A minibinder for a DUF1854 domain-containing protein

The starting design is an 87-residue minibinder that lays four strands against its target, a DUF1854 domain-containing protein from Lentisphaerota. Nothing here has been measured: the structures and all effects on binding are computed predictions.

Target: MKILTKDDIRFEKSATGMLNCKLKDGTIHEHLHCVTLFPLTLHEKFISVIKELEQEIEEIGVIRGLDGFDEGQKQLVRHAIDERYFVPEILDIRKLKSKRSKRGHGFDEWEIETDRGRKIMYLFNPRDNMSINNAGVIMITDIEKNRYKISDLEKLPREARTILEEITM

Starting binder: MKILAELTPDQVGILVENDDGDIILKILMRKRDGEISVNIDADEEALESFNLEKIVDYAMDVLSNRAGLPSAEAFQEKIEKIVEESQ

Structure prediction before any mutation:
Amino acid sequence: MKILTKDDIRFEKSATGMLNCKLKDGTIHEHLHCVTLFPLTLHEKFISVIKELEQEIEEIGVIRGLDGFDEGQKQLVRHAIDERYFVPEILDIRKLKSKRSKRGHGFDEWEIETDRGRKIMYLFNPRDNMSINNAGVIMITDIEKNRYKISDLEKLPREARTILEEITM
Amino acid sequence: MKILAELTPDQVGILVENDDGDIILKILMRKRDGEISVNIDADEEALESFNLEKIVDYAMDVLSNRAGLPSAEAFQEKIEKIVEESQ
Repeated sequence: MKILTKDDIRFEKSATGMLNCKLKDGTIHEHLHCVTLFPLTLHEKFISVIKELEQEIEEIGVIRGLDGFDEGQKQLVRHAIDERYFVPEILDIRKLKSKRSKRGHGFDEWEIETDRGRKIMYLFNPRDNMSINNAGVIMITDIEKNRYKISDLEKLPREARTILEEITM
Repeated sequence: MKILAELTPDQVGILVENDDGDIILKILMRKRDGEISVNIDADEEALESFNLEKIVDYAMDVLSNRAGLPSAEAFQEKIEKIVEESQ
């Protein structure tokens, strides 16, 4: 097992947004993920730097903690950890298509704005793929099983809020 | 000796440090699309000191089991017990 200090590894974001690194010996690894061993109690300690190959984990090494890394490196690692556990916040919705059969099965295509950027989201039977958690946050799951959240309906533009109210009512 | 263990719905992390602060055992299990991948690093001290098979079998059973997950505290306590009983 390799312990990676600030002097052992340097992270970089590729032009396509992938996390890469260069090790002290000059070895380059591409398409990395950062997985904290203790996401609930020690979020930024014992961070496993991995490649995921189909059904296998290849570990490059473990970072004991981010102390000593410069702020840019810390932010790259934090962002990589958050990508695993991050649920994007929906900021706006525009319904592009809505198709319904007589039996109520339907397919929606939404253009959404999120705190992670814009994308097209595909929903099968939107009512069946929306829920409200105990904090009042609306959770939405698309056909690809990606999750999104809406923390406050009142912050959405009026048109987006109407779309959601028509589904939940 | 310091023993850290944590369970989430899709992950197990286990780490043991000896009295010198060296990491002697590390286990990462990740559940993705219904499949579990495992990465284990154990040095000679861990292999001689701990019942690694019992630790891995318990962690795998918990992560793969559909019936109720133990609390984070219960998981930590059980791993600590297995590690300490192996000495």

The binder's first two strands meet a target loop running from Leu37 to Leu42. Binder Leu4 and Leu15 rest against the target's Phe38 and Phe46, while binder Glu6 and Gln11 supply hydrogen bonds. The third and fourth strands cover the target's Val35 and Ile57, near its acidic Glu52 and Glu59. All mutations are in the binder, and each variant is built on and compared with the running best.

1. What is the binding verdict on Glu35Lys/Asp41Asn? Favorable: binding is predicted to strengthen. Asp41 sits near the target's Glu59, like charge against like, whereas neutral Asn41 hydrogen-bonds to it and still touches target Met1. Lys35 lies more fully against target Gln55 than the glutamate does, and binder Ser37 gains a bond to the Gln55 backbone. Relief of repulsion is a plausible cause, but neither mutation is tested alone. Both are carried forward.

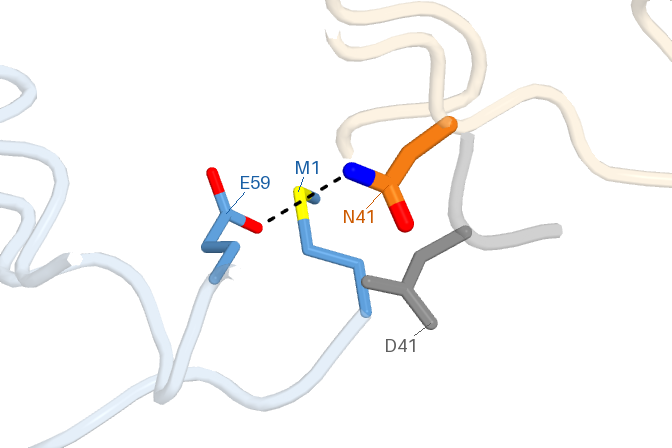
Asp41Asn beside target Met1 and Glu59, with the old side chain gray, the new one orange and target residues blue, as in all the close-ups. Dashes in these pictures mark polar contacts in a single prediction; the description keeps to bonds found in a majority of the models.

2. What is the verdict on Ala5Val/Ile14Val? Detrimental, by prediction. Before and after, position 5 in the first strand only grazes the target's Phe38, and position 14 in the second only grazes Leu37 and Phe38. These contacts do not explain the loss, and the pair is dropped.

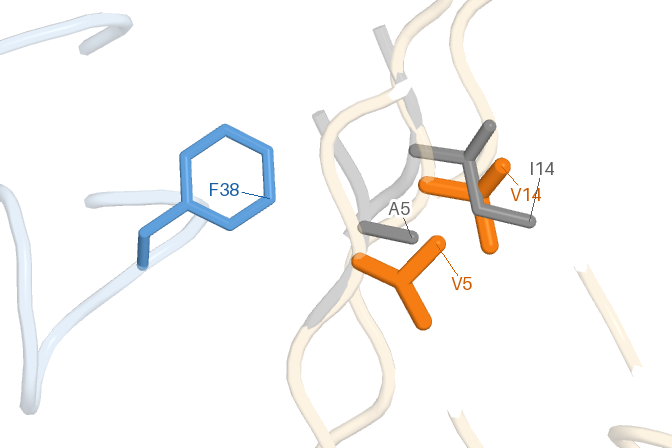
Ala5Val and Ile14Val near target Phe38.

3. What is the binding outcome of Glu6Met? A large predicted reduction. Glu6 lies against the target's Phe38 and Leu40 and hydrogen-bonds to the backbone of Leu40 and Thr41, as well as to the Thr41 side chain. Methionine cannot reproduce that network, which probably anchors the first strand. The variant cannot be placed reliably on the target, so its own contacts are unknown.

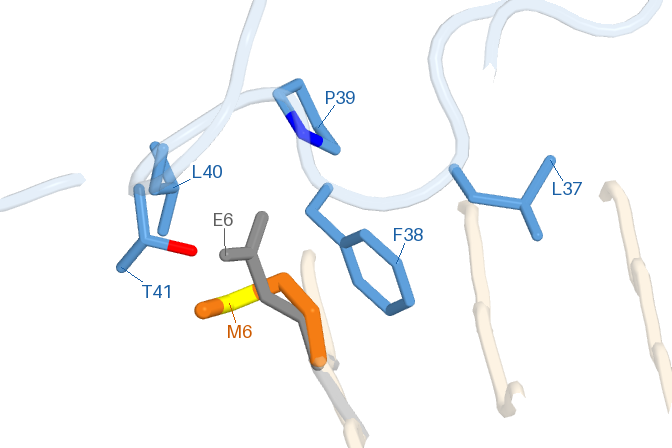
Glu6Met, laid onto the earlier design's pose, beside target Leu37 to Thr41.

4. Would Glu6Asp/Lys35Met likely compromise the binder's hold? Yes, severely, the model predicts. Yet Asp6 keeps the hydrogen bonds to target Leu40 and Thr41, and Met35 still meets target Gln55. Nearby contacts shift: binder Thr8 moves from target Leu40 to Pro39, and binder Gln11 loses a bond to the target's Leu37 backbone. The shorter acid may pull the strand out of position, though the contacts hardly explain so large a loss and Met35 could contribute.

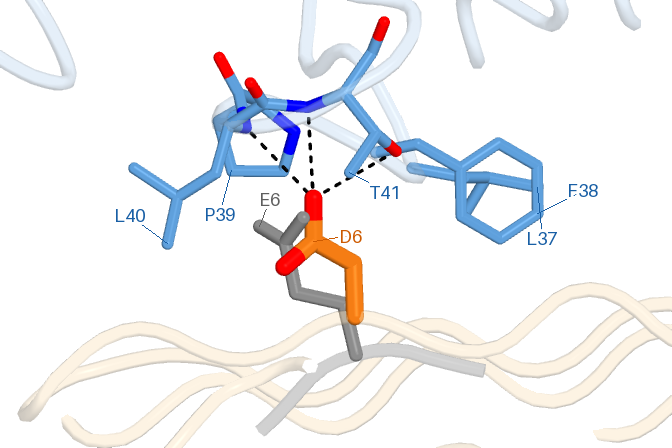
Glu6Asp beside target Leu37 to Thr41.

5. How does Val38Thr/Asn39Gly affect affinity? No discernible effect is predicted. In the fourth strand, Thr38 makes backbone hydrogen bonds with target Gln55 and Ile57, where valine has no steady contact. Gly39 gives up most of asparagine's contact with Ile57. Other contacts come and go, so gains and losses may cancel. The running best stands.

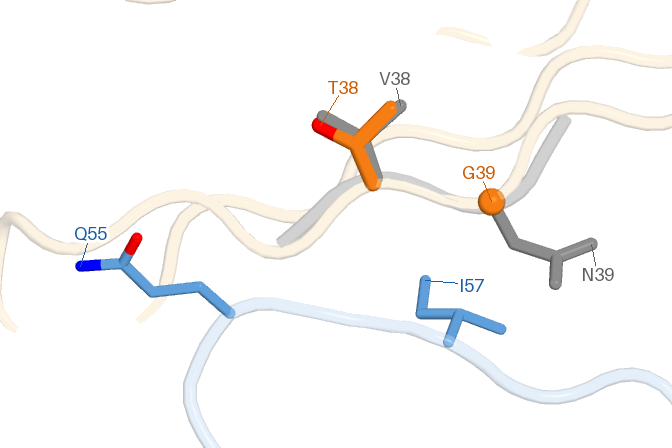
Val38Thr/Asn39Gly near target Gln55 and Ile57, with the old binder laid onto the new pose.

6. What is the binding verdict on Gln11Asn? Unfavorable: much weaker binding is expected. Gln11, in the second strand, hydrogen-bonds to the backbone of target Thr36 and Leu37. The shorter Asn11 keeps the Leu37 bond and engages target Pro39 and Tyr85, but misses Thr36. Binder Leu28 and Arg30 also lose touch with target Ile57, suggesting that glutamine's reach helps seat the wider sheet.

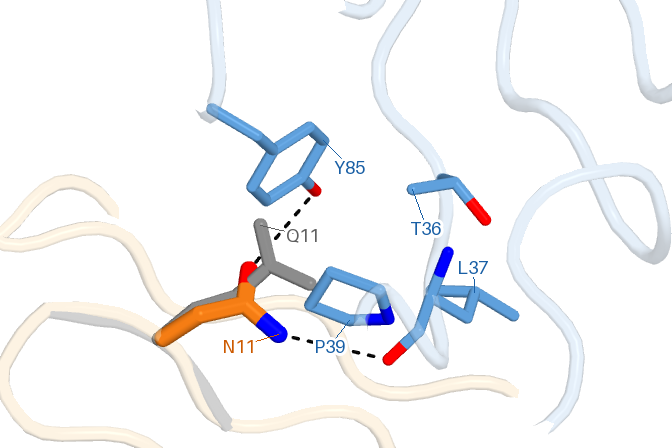
Gln11Asn among target Thr36, Leu37, Pro39 and Tyr85, with the old binder laid onto the new pose.

7. And the verdict on Thr8Gln? Neutral in the model. Gln8 keeps threonine's contact with target Leu40 and adds Pro39, while binder Gln11 loses its bond to target Leu37. This first-strand position seems to have room for a longer polar side chain without profiting from it, and Thr8 stays.

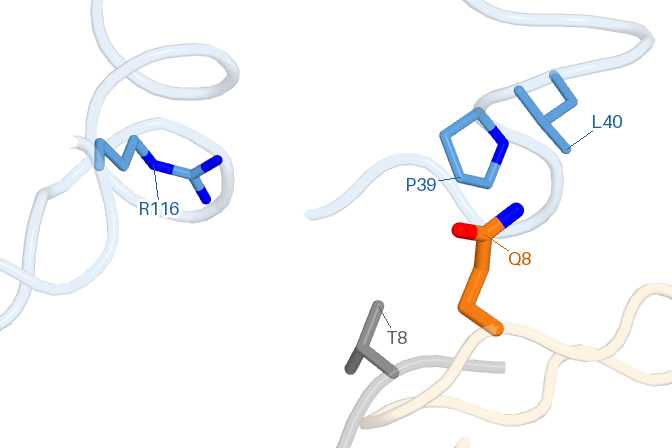
Thr8Gln with target Pro39, Leu40 and Arg116.

8. What is the binding outcome of Glu17Ile? No meaningful shift is predicted. The second strand trades a salt bridge with target Arg64 for a nonpolar contact with target Phe46, and the backbone of binder Gly21 picks up a bond to Arg64. The two arrangements appear to be worth about the same, and Glu17 stays.

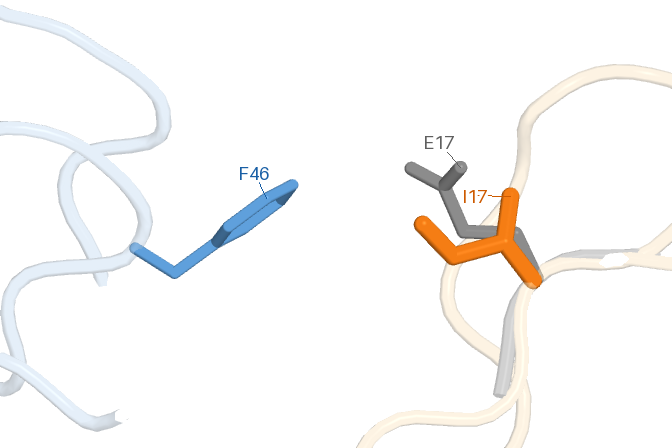
Glu17Ile beside target Phe46, with the old binder laid onto the new pose.

9. Would Glu6Leu likely compromise the binder's hold? Yes, the predicted hold is far weaker. As with methionine, no trustworthy placement emerges. Leucine might seem suited to the target's Phe38 and Leu40, but its side chain offers no hydrogen bonds to the loop, and greasiness is apparently no substitute.

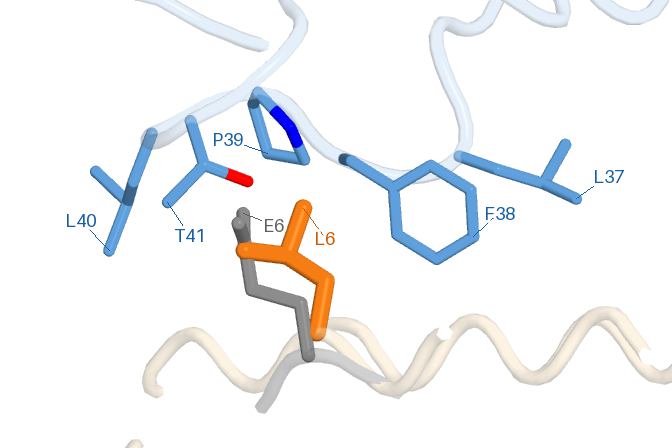
Glu6Leu, laid onto the earlier design's pose, beside target Leu37 to Thr41.

10. What does Gln11Met do to affinity? Predicted affinity decreases. Met11 nestles against target Leu37, Pro39 and Tyr85 but forfeits glutamine's bonds to the Thr36 and Leu37 backbone. The loss is smaller than with asparagine, perhaps because a side chain of about the original length still fills the space.

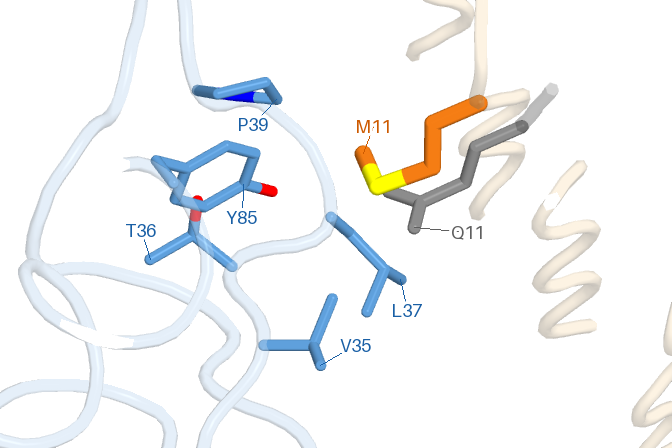
Gln11Met among target Val35, Thr36, Leu37, Pro39 and Tyr85.

11. What is the binding verdict on Lys35Arg? Indifferent: no real change is expected. Both long, positive side chains lie against target Gln55, and arginine finds no additional partner. Lys35 is kept.

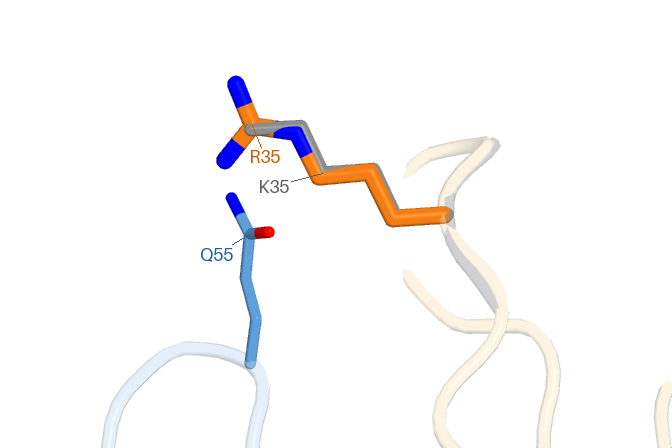
Lys35Arg beside target Gln55, with the old binder laid onto the new pose.

12. What is the verdict on Arg30Leu? Beneficial, by prediction. Arg30, in the third strand, forms a salt bridge with target Glu52 and a hydrogen bond with Tyr85, but it also lies over nonpolar Val35 and Ile57 and brings its charge close to the target's Arg84. Leu30 keeps just the Val35 and Ile57 contacts. Covering that patch without a repelling charge seems to outweigh the lost polar bonds. This variant becomes the running best.

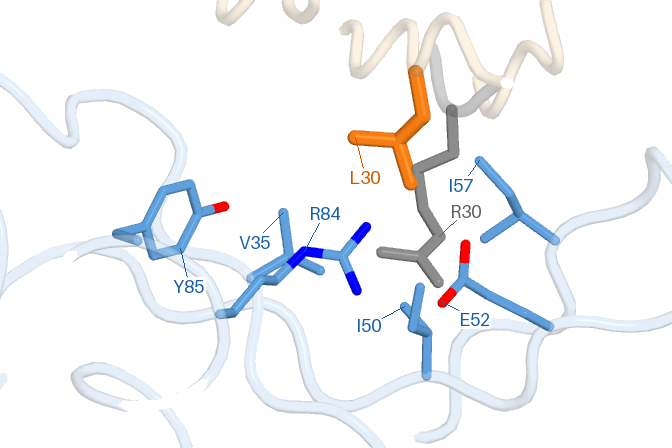
Arg30Leu among target Val35, Ile50, Glu52, Ile57, Arg84 and Tyr85.

13. What is the binding outcome of Arg32Lys? The model shows no meaningful shift. Arg32, also in the third strand, pairs with target Glu52, whereas Lys32 has no lasting partner. That salt bridge appears to contribute little, though Arg32 remains.

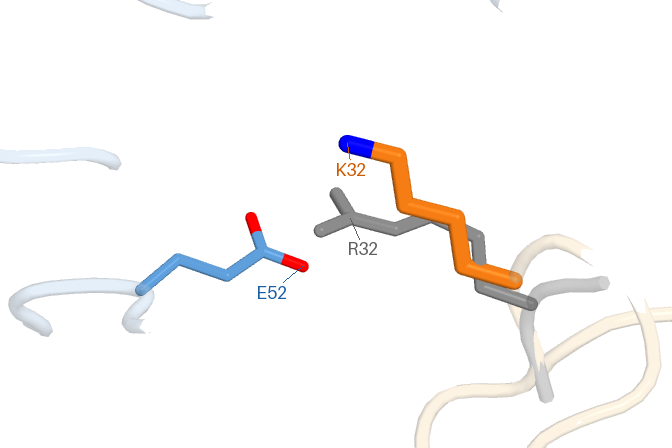
Arg32Lys near target Glu52.

14. Would Leu4Glu/Gln11Lys likely compromise the binder's hold? Yes, a steep loss is predicted. Glu4 puts a charge beside target Phe38 and exchanges leucine's Phe46 contact for Leu42. In the running best, Gln11 bonds to the target's Thr36 backbone and to Tyr85; Lys11 loses both and touches only Pro39. Either mutation could be costly, and their shares cannot be separated.

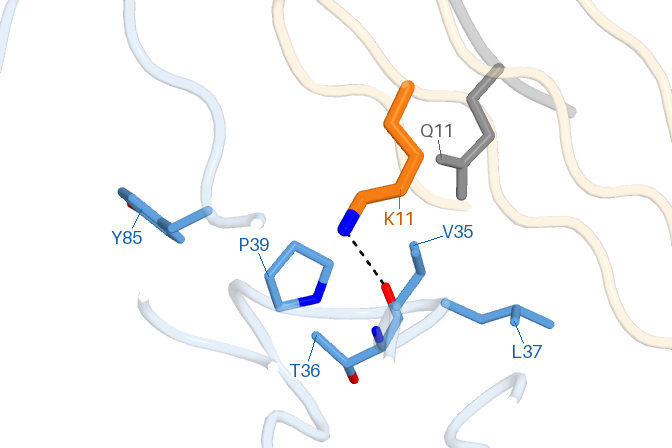
Gln11Lys with target Val35, Thr36, Leu37, Pro39 and Tyr85.

15. How does Asp33Asn affect affinity? It has no discernible effect in the model. Asp33 sits in a binder loop with no steady target contact, and Asn33 merely brushes target Lys155. The position is probably too peripheral for this change to matter, and it is left as it was.

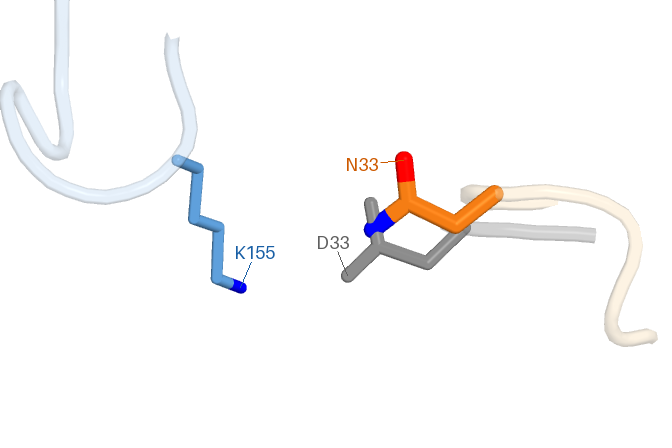
Asp33Asn near target Lys155.

16. What is the binding verdict on Leu30Ala? Unfavorable: weaker predicted binding. Alanine loses leucine's contact with target Val35 and only skims Ile57 and Arg84. Since both side chains are uncharged, leucine's bulk seems to matter as well as its neutrality. Leu30 stays.

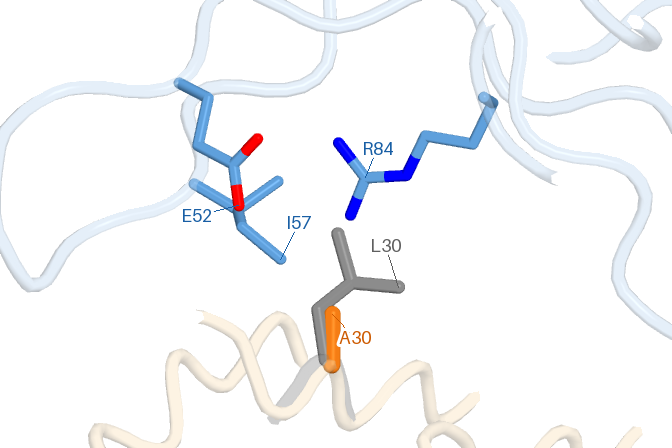
Leu30Ala near target Glu52, Ile57 and Arg84, with the old binder laid onto the new pose.

17. And the verdict on Glu6Lys? Detrimental, according to the model. Lys6 still touches target Phe38 but makes none of glutamate's bonds to Leu40 and Thr41, and binder Leu4 slips off target Phe46. Backbone NH groups need an acceptor, and lysine's side chain is a donor, which likely accounts for the loss.

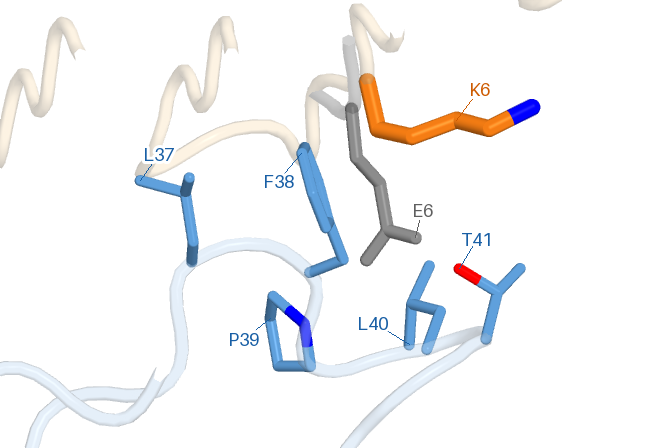
Glu6Lys beside target Leu37 to Thr41.

18. What is the binding outcome of Asn39Lys? No meaningful shift is expected. Lys39 rests against target Ile57 as asparagine does, and forms no salt bridge with the target's Glu59. The added charge seems to go unused, so Asn39 stays.

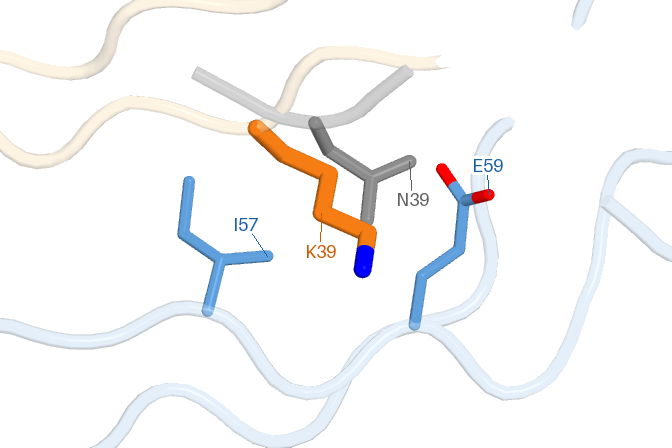
Asn39Lys near target Ile57 and Glu59.

The best design overall is variant 12, carrying Arg30Leu/Glu35Lys/Asp41Asn. It is predicted to bind far better than the starting design, with a confidently modelled interface.

Final binder: MKILAELTPDQVGILVENDDGDIILKILMLKRDGKISVNINADEEALESFNLEKIVDYAMDVLSNRAGLPSAEAFQEKIEKIVEESQ

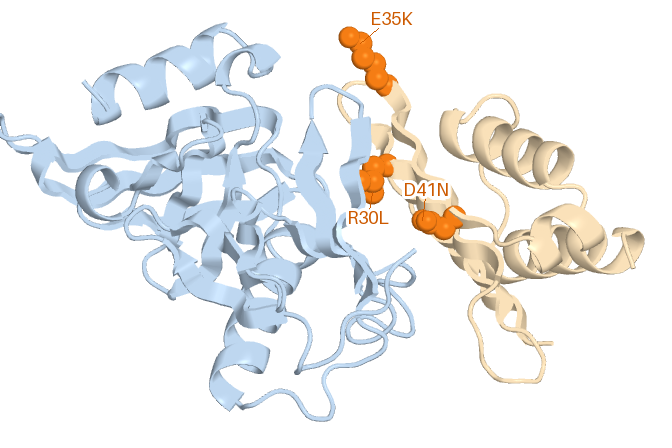
The final complex, with the target pale blue, the binder pale orange and the side chains that differ from the start as orange spheres.

The predictions favor, above all, polar side chains of the right reach along the target's Thr36 to Thr41 stretch. Binder position 6 wants glutamate, bonding to Leu40 and Thr41, and position 11 wants glutamine, bonding to the Thr36 backbone. Every variant that replaces either one fares worse, including those with the shorter relatives, although aspartate is tried only alongside another mutation.

Over the target's Val35 and Ile57, the predictions favor a substantial nonpolar side chain at binder position 30, where leucine beats both arginine and alanine. They also favor Lys35 and Asn41 as a pair, with arginine serving equally at 35. Binder Leu4, Leu15 and Ile23 cover the target's Phe38 and Phe46 region, and binder Lys26 pairs with Glu59, but none is tested alone. Positions 8, 17, 32, 33, 38 and 39 tolerate the changes tried. The things to avoid appear to be like charges near the target's Glu59 and Arg84, too little bulk over Val35 and Ile57, and trading hydrogen bonds to the target's backbone for nonpolar contact.